# Side-chain edits in a minibinder against VirG

The starting design is a 75-residue minibinder that lays two helices against a largely helical surface of VirG, a regulatory protein from Pseudomonadota. All structures and changes in binding described here are computed predictions, not measurements.

Target sequence: MSQTPHIFIVDDEAPAREMVGDYLKMHGFGVTLCDGGKSLRKEIETSVPDLVVLDLNMPEEDGLSIIRDLKSKINVPVIMLTATASPIDRVVGLELGADDYVAKPCELRELMARIRSVLRRAGPAKAAAPEPAAAKAEKEQLVRFGTKWLDLEAQALRDDEGNEHPLTASEFGLLKVFAANPKRVLSRERLLELANARDAEAFDRAVDLRIMRIRRKIEFDPTKPSVIRTIRGGGYLFSPTGDKA

Starting design: SKYNGRPMTYEDLLEEVKQLKKEAKEKSTALLKEYMDSGKVGEKEAYDEYMDKKEALDRANFYKAYDLMDEYFNQ

Co-folded model of the target and the binder:
């Protein structure tokens, strides 16, 4: 049974919220409009979106606070709408778990493309299908990442005891790219391209921030990384078991 | 440590972010005013110089935010 992607739009400005909503509806998305953090939290009680588009610049509640609160409750992709002159919001929002951003004023075709890209990386794992058997998926769908295993079906990390450690959509997307390219040096540009991330013409460091968060989860010693190594002048190199592989 | 040896709380982080954004806005406004007051608005070389400075400011702010988040998560 196919599922229409359902997008929550959170923006306190009604004309902007409605324009984005109408555009997405015209292109095959279900849409719920929220005018702030309170309405978002209320709507989450009755339905779970496939993705949230969140305006950071709202007067009553800081969008960064909403990202943290949202990510603590559900594992849903978040695309931020940021002011053009605010690289700080982009860095902080991505570090708090946002999956992508679009600068305001918002080009609607760009926003839709980024929504499709984020949803494609996240996959249809939110379907109501029963969870797969963990033991059966271990060898077929598991990729070693240092102290953890990437479970491609669950889109999460598992430790050696089988405990699940959740991933954001952007963290999973990067791990998936590395899993497909073990022991190959991948440049920042190549990583962005393979993860279907927006070209970082101004800010290549978005990949670096995501790598730092990933390292905290998978490295034996995050201060001396051996699983995802930085290669001076070249990018990043994935070694499934670290340098001792 | 600015926090007397204790870890930075999330509320501390949000306040640091607020201060970084305030400083960034002040510098961006000053840079634009310098260009607007130059008497050379519209000239290619003046505009290119303004854009170079603006990009450098944005890059500096990116690294300040990056360092702040690094401090928060690695404490």

On the binder's first helix, Y10 meets target L64, R68 and L96, V17 rests on V92, and K21 lies against I88 and forms a salt bridge with D89. On the second, D58, N61, F62, A65 and M69 cover a mostly hydrophobic target patch made of P87, I88, V91, V92, E95 and L96. Binder Y66 reaches target L209 and M212, binder F73 touches E95, and N74, in the binder's tail, hydrogen-bonds to R216.

## Step 1: F73D

F73D puts aspartate near the end of the second helix, where phenylalanine lies against target E95. The variant is predicted to bind more weakly, and the edit is dropped. No reliable pose emerges, but losing the ring and bringing a negative charge near E95 are both plausible costs.

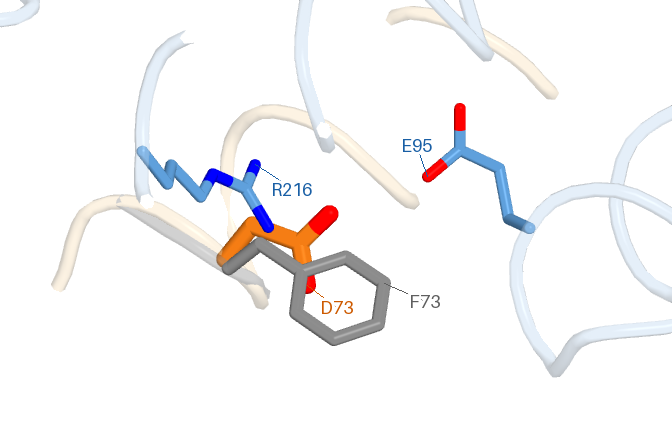
F73D is overlaid on the earlier pose near target E95 and R216, with the old side chain gray, the new one orange and target residues blue. Dashes in these pictures mark polar contacts in a single prediction; some don't hold up in repeat predictions, and the text doesn't count them.

## Step 2: F73E

F73E replaces the same ring beside target E95 with glutamate. This variant comes out behind the starting design in the prediction. Its placement is also uncertain, and a longer acidic side chain apparently cannot stand in for the ring either.

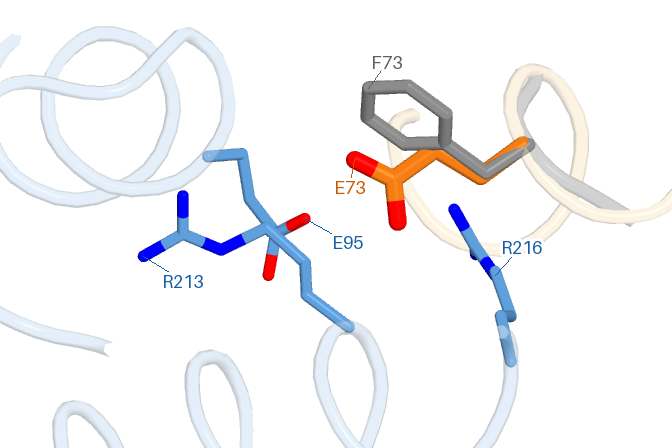
F73E is overlaid on the earlier pose, with target E95, R213 and R216.

## Step 3: L20V

L20V shortens a first-helix leucine that only grazes target I88. The edit is expected to hurt, and it is set aside. There is no dependable pose to explain why, though valine's branching next to the backbone generally suits helices less well than leucine's shape does.

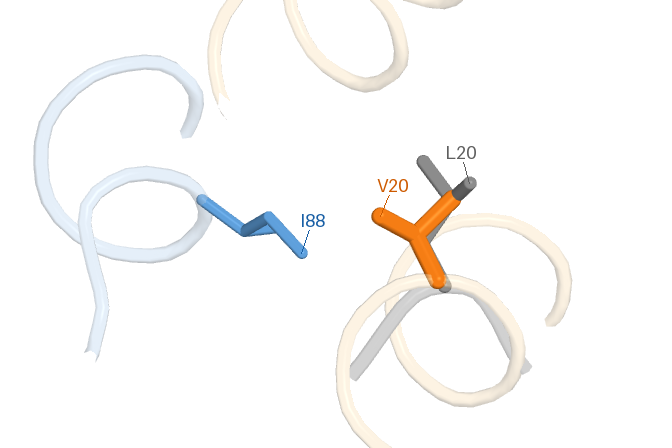
L20V is overlaid on the earlier pose beside target I88.

## Step 4: M69Q

M69Q substitutes glutamine for the second-helix methionine that sits against target V92, E95 and L96. Predicted binding is far weaker, so methionine stays. The variant cannot be placed with confidence. Glutamine has a similar length, but its amide is probably costly to bury against valine and leucine side chains, which offer no hydrogen bonds.

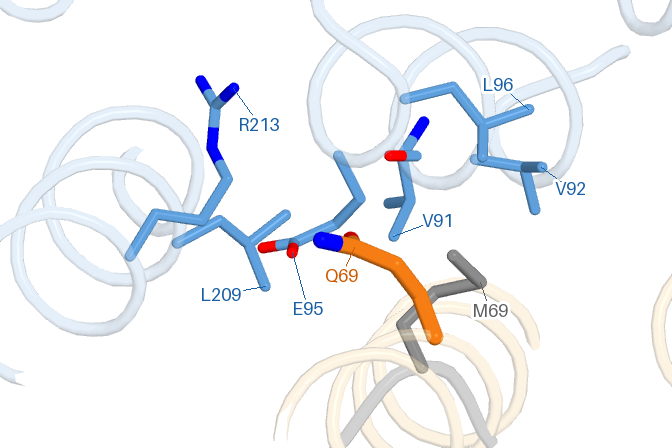
M69Q is overlaid on the earlier pose among target residues including V92, E95 and L96.

## Step 5: Y63D

Y63D introduces aspartate at a second-helix position with no consistent target contact. The prediction is essentially unchanged, and tyrosine is retained. The aspartate only brushes target R205, apparently too lightly to profit from the opposite charge.

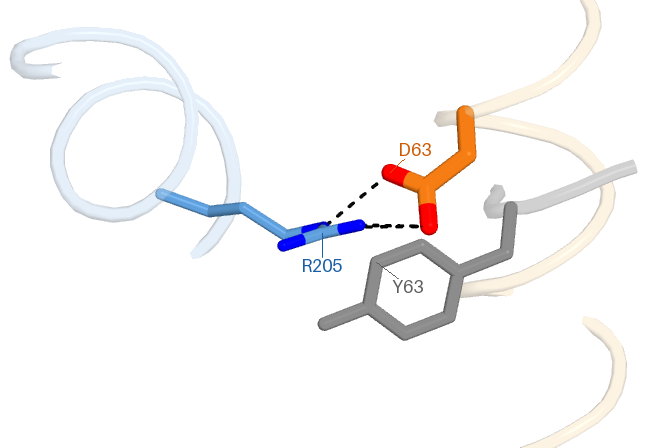
Y63D is shown beside target R205.

## Step 6: Y66S

Y66S trades the second-helix tyrosine touching target L209 and M212 for a small serine. The variant comes out about level in the prediction and is not adopted. Serine makes only glancing contact with target V91 and M212, suggesting that the ring contributes little net benefit in this pose.

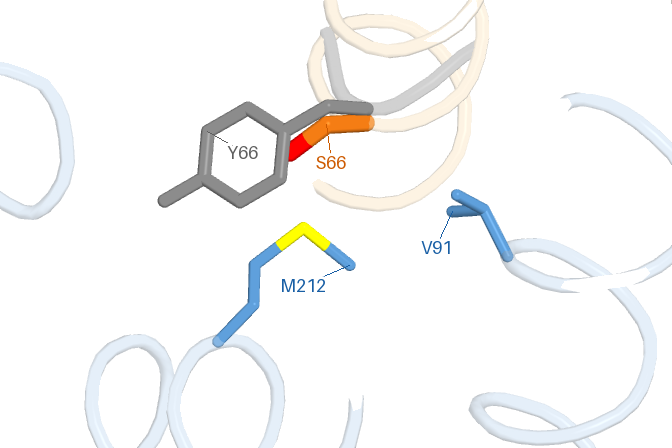
Y66S is shown near target V91 and M212, with the old binder overlaid on the new pose.

## Step 7: Y10F

Y10F removes the hydroxyl from a first-helix tyrosine that hydrogen-bonds to the backbone of target L64 and rests against R68 and L96. The variant is predicted to bind far more tightly and becomes the best design so far.

F10 keeps the contacts with target R68 and L96 and adds S65, while binder L14 now meets target L64. The ring may settle more snugly without its hydroxyl. An interface hydrogen bond must repay the cost of stripping water from its partners, and this one may not have done so.

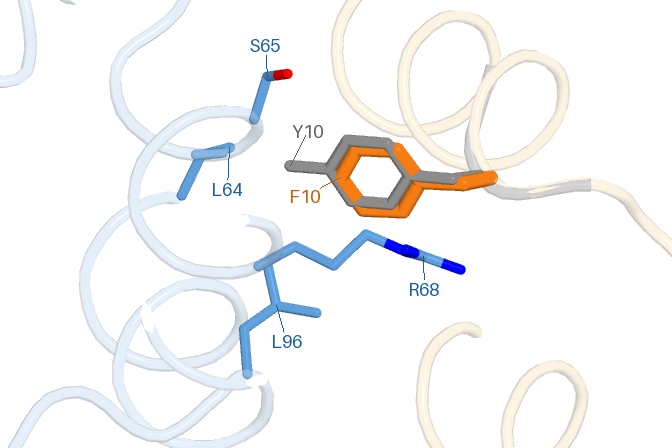
Y10F is shown with target L64, S65, R68 and L96, with the old binder overlaid on the new pose.

## Step 8: Y66M

With F10 in place, Y66M puts a flexible methionine where tyrosine touches target M212. The edit is expected to make little difference and is not kept. Methionine reaches target M212, R213 and R216, and binder R59 also meets M212. As with serine, the position seems tolerant in this pose, and added contacts need not bring an advantage.

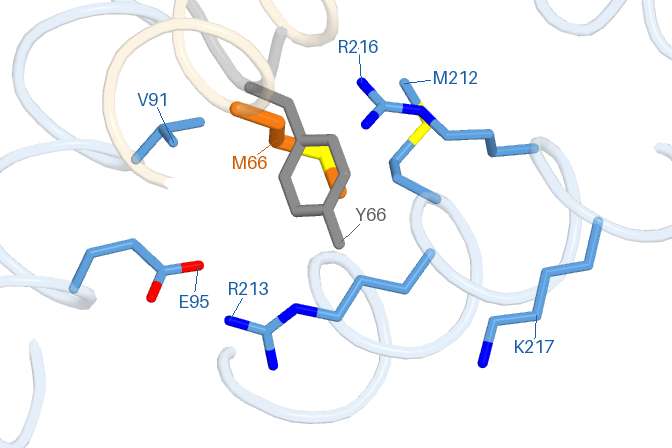
Y66M is shown among target residues including M212, R213 and R216.

## Step 9: M69Q

M69Q is now applied to the Y10F design, in which methionine still contacts target V92, E95 and L96. The variant falls far behind in the prediction and is discarded. Again there is no trustworthy pose. The same result in both backgrounds supports a need for nonpolar character here.

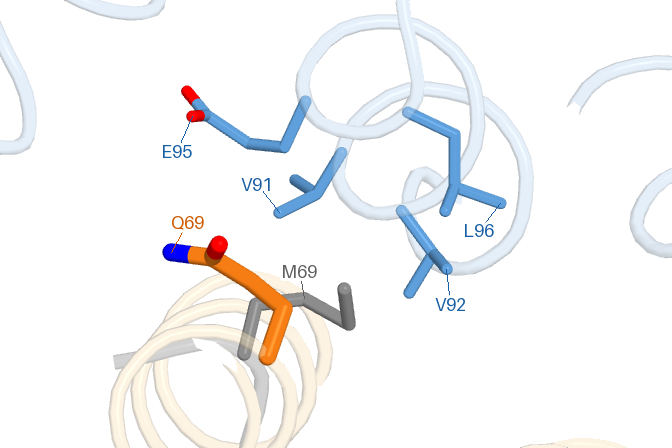
M69Q is shown with target V91, V92, E95 and L96.

## Step 10: M69L

M69L exchanges that methionine, against target V92, E95 and L96, for leucine. The edit is expected to help, making Y10F+M69L the best design so far.

The pose shifts, and L69 touches target V92, E95 and L209. Binder F62 gains contact with target F203, Y63 with R205, and Y66 with V91. Meanwhile, binder A65 leaves target I88 and V91, and Y66 leaves M212. Leucine preserves the hydrophobic character that glutamine lacks, and its compact, branched shape may favor this new seating.

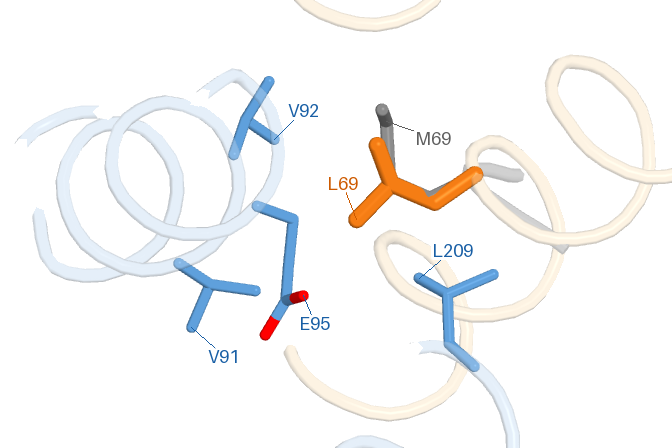
M69L is shown with target V91, V92, E95 and L209, with the old binder overlaid on the new pose.

## Step 11: F62M

F62M replaces the second-helix ring lying against target P87, V91 and F203 with methionine. The variant comes out ahead in the prediction, and the edit is carried forward. M62 keeps the same partners, while binder D58 gains contact with target P87 and binder R59 with F203. A flexible chain may fit this hydrophobic spot in a way that lets its neighbors approach.

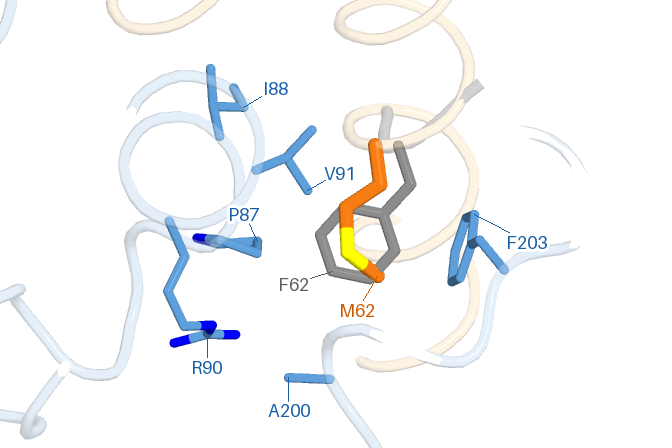
F62M is shown among target residues including P87, V91 and F203.

## Step 12: R59N

R59N puts a shorter, neutral asparagine in place of the second-helix arginine resting on target F203. The variant is predicted to bind far more weakly, so arginine stays.

In a shifted pose, N59 touches target T223 and hydrogen-bonds to its backbone. Binder Y63 moves to target M212 and R216, hydrogen-bonding to the M212 backbone. However, binder M62 and Y63 lose target F203, and Y66 loses V91. The new hydrogen bonds probably fail to make up for that hydrophobic packing.

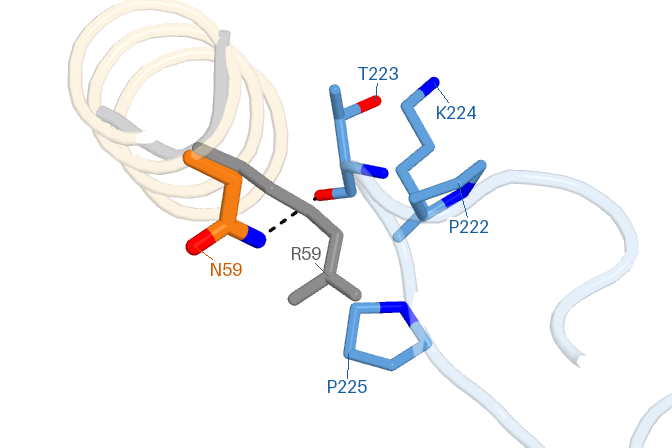
R59N is shown with target P222, T223, K224 and P225, with the old binder overlaid on the new pose.

## Step 13: F73D

F73D is tried in the best design so far, where the ring lies against target L209, M212 and R213 and the residue's backbone hydrogen-bonds to R216. The edit is expected to hurt greatly and is rejected.

D73 forms a salt bridge with target R213, but binder Y63 and Y66 lose target F203, and Y66 loses its hydrogen bond to E95. A charge pair appears to be poor compensation for a ring that may steady this whole end of the helix.

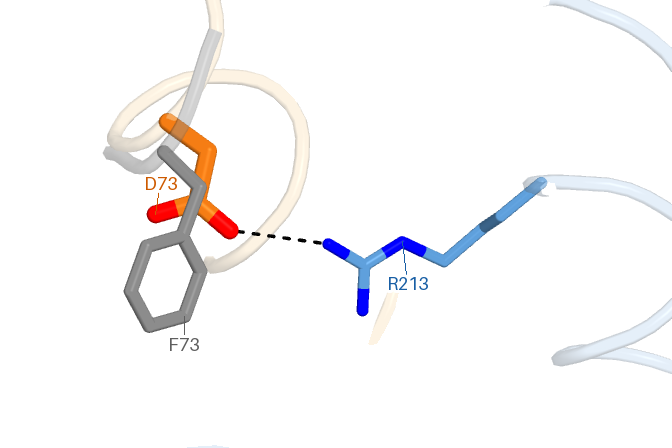
F73D is shown beside target R213, with the old binder overlaid on the new pose.

## Step 14: L14F

L14F enlarges the first-helix leucine that touches target L64 and S65. The prediction puts the variant behind, and leucine is kept. F14 contacts target loop residue D62 instead, and binder K21 gains a salt bridge to D62. The ring may be too bulky for the spot that leucine fills.

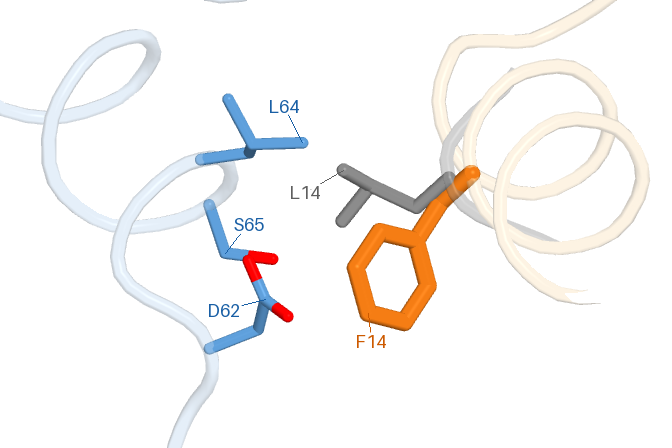
L14F is shown with target D62, L64 and S65.

## Step 15: D70E

D70E lengthens a second-helix acidic side chain that forms a salt bridge with target R205. Predicted binding stays about the same, and the edit is not adopted. E70 keeps the bridge, although binder Y66 loses its hydrogen bond to target E95. The flexible arginine can probably accommodate either length.

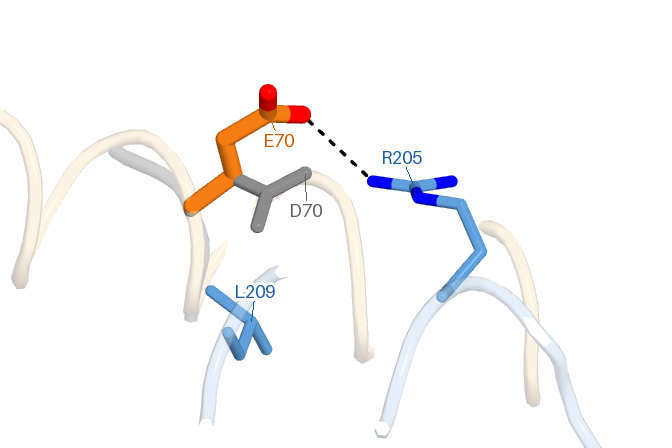
D70E is shown with target R205 and L209.

## The final design and what VirG wants from a binder

The best design overall carries Y10F+F62M+M69L and is predicted to bind far more tightly than the start, with a confidently modelled interface.

Final design: SKYNGRPMTFEDLLEEVKQLKKEAKEKSTALLKEYMDSGKVGEKEAYDEYMDKKEALDRANMYKAYDLLDEYFNQ

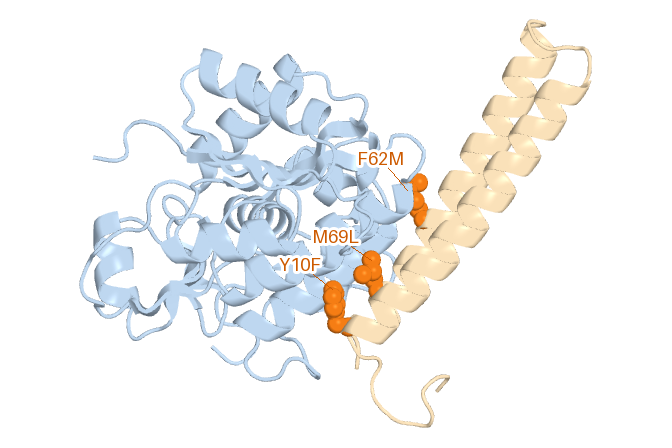
The final complex is shown with the target pale blue, the binder pale orange and side chains that differ from the start as orange spheres.

The predictions favor well-fitted nonpolar side chains on both binder helices. On the first, they prefer phenylalanine to tyrosine at position 10, against target S65, R68 and L96, and leucine to phenylalanine at 14, against L64 and S65. On the second, they favor methionine at 62 against target P87, V91 and F203, leucine at 69 against V92, E95 and L209, and phenylalanine at 73 against L209, M212 and R213. Arginine at 59, resting on target F203, is strongly preferred to asparagine.

Around this core, binder K21 pairs with target D89, and binder D67 and D70 with R205. Of these, only position 70 is varied, and either acid serves. Binder Y63 and Y66 tolerate edits in the earlier poses, but both engage target F203 and R205 in the final one, so that tolerance may not carry over.

The predictions disfavor glutamine at 69, acids at 73 and valine at 20. More broadly, they weigh against giving up hydrophobic packing for a new hydrogen bond or salt bridge.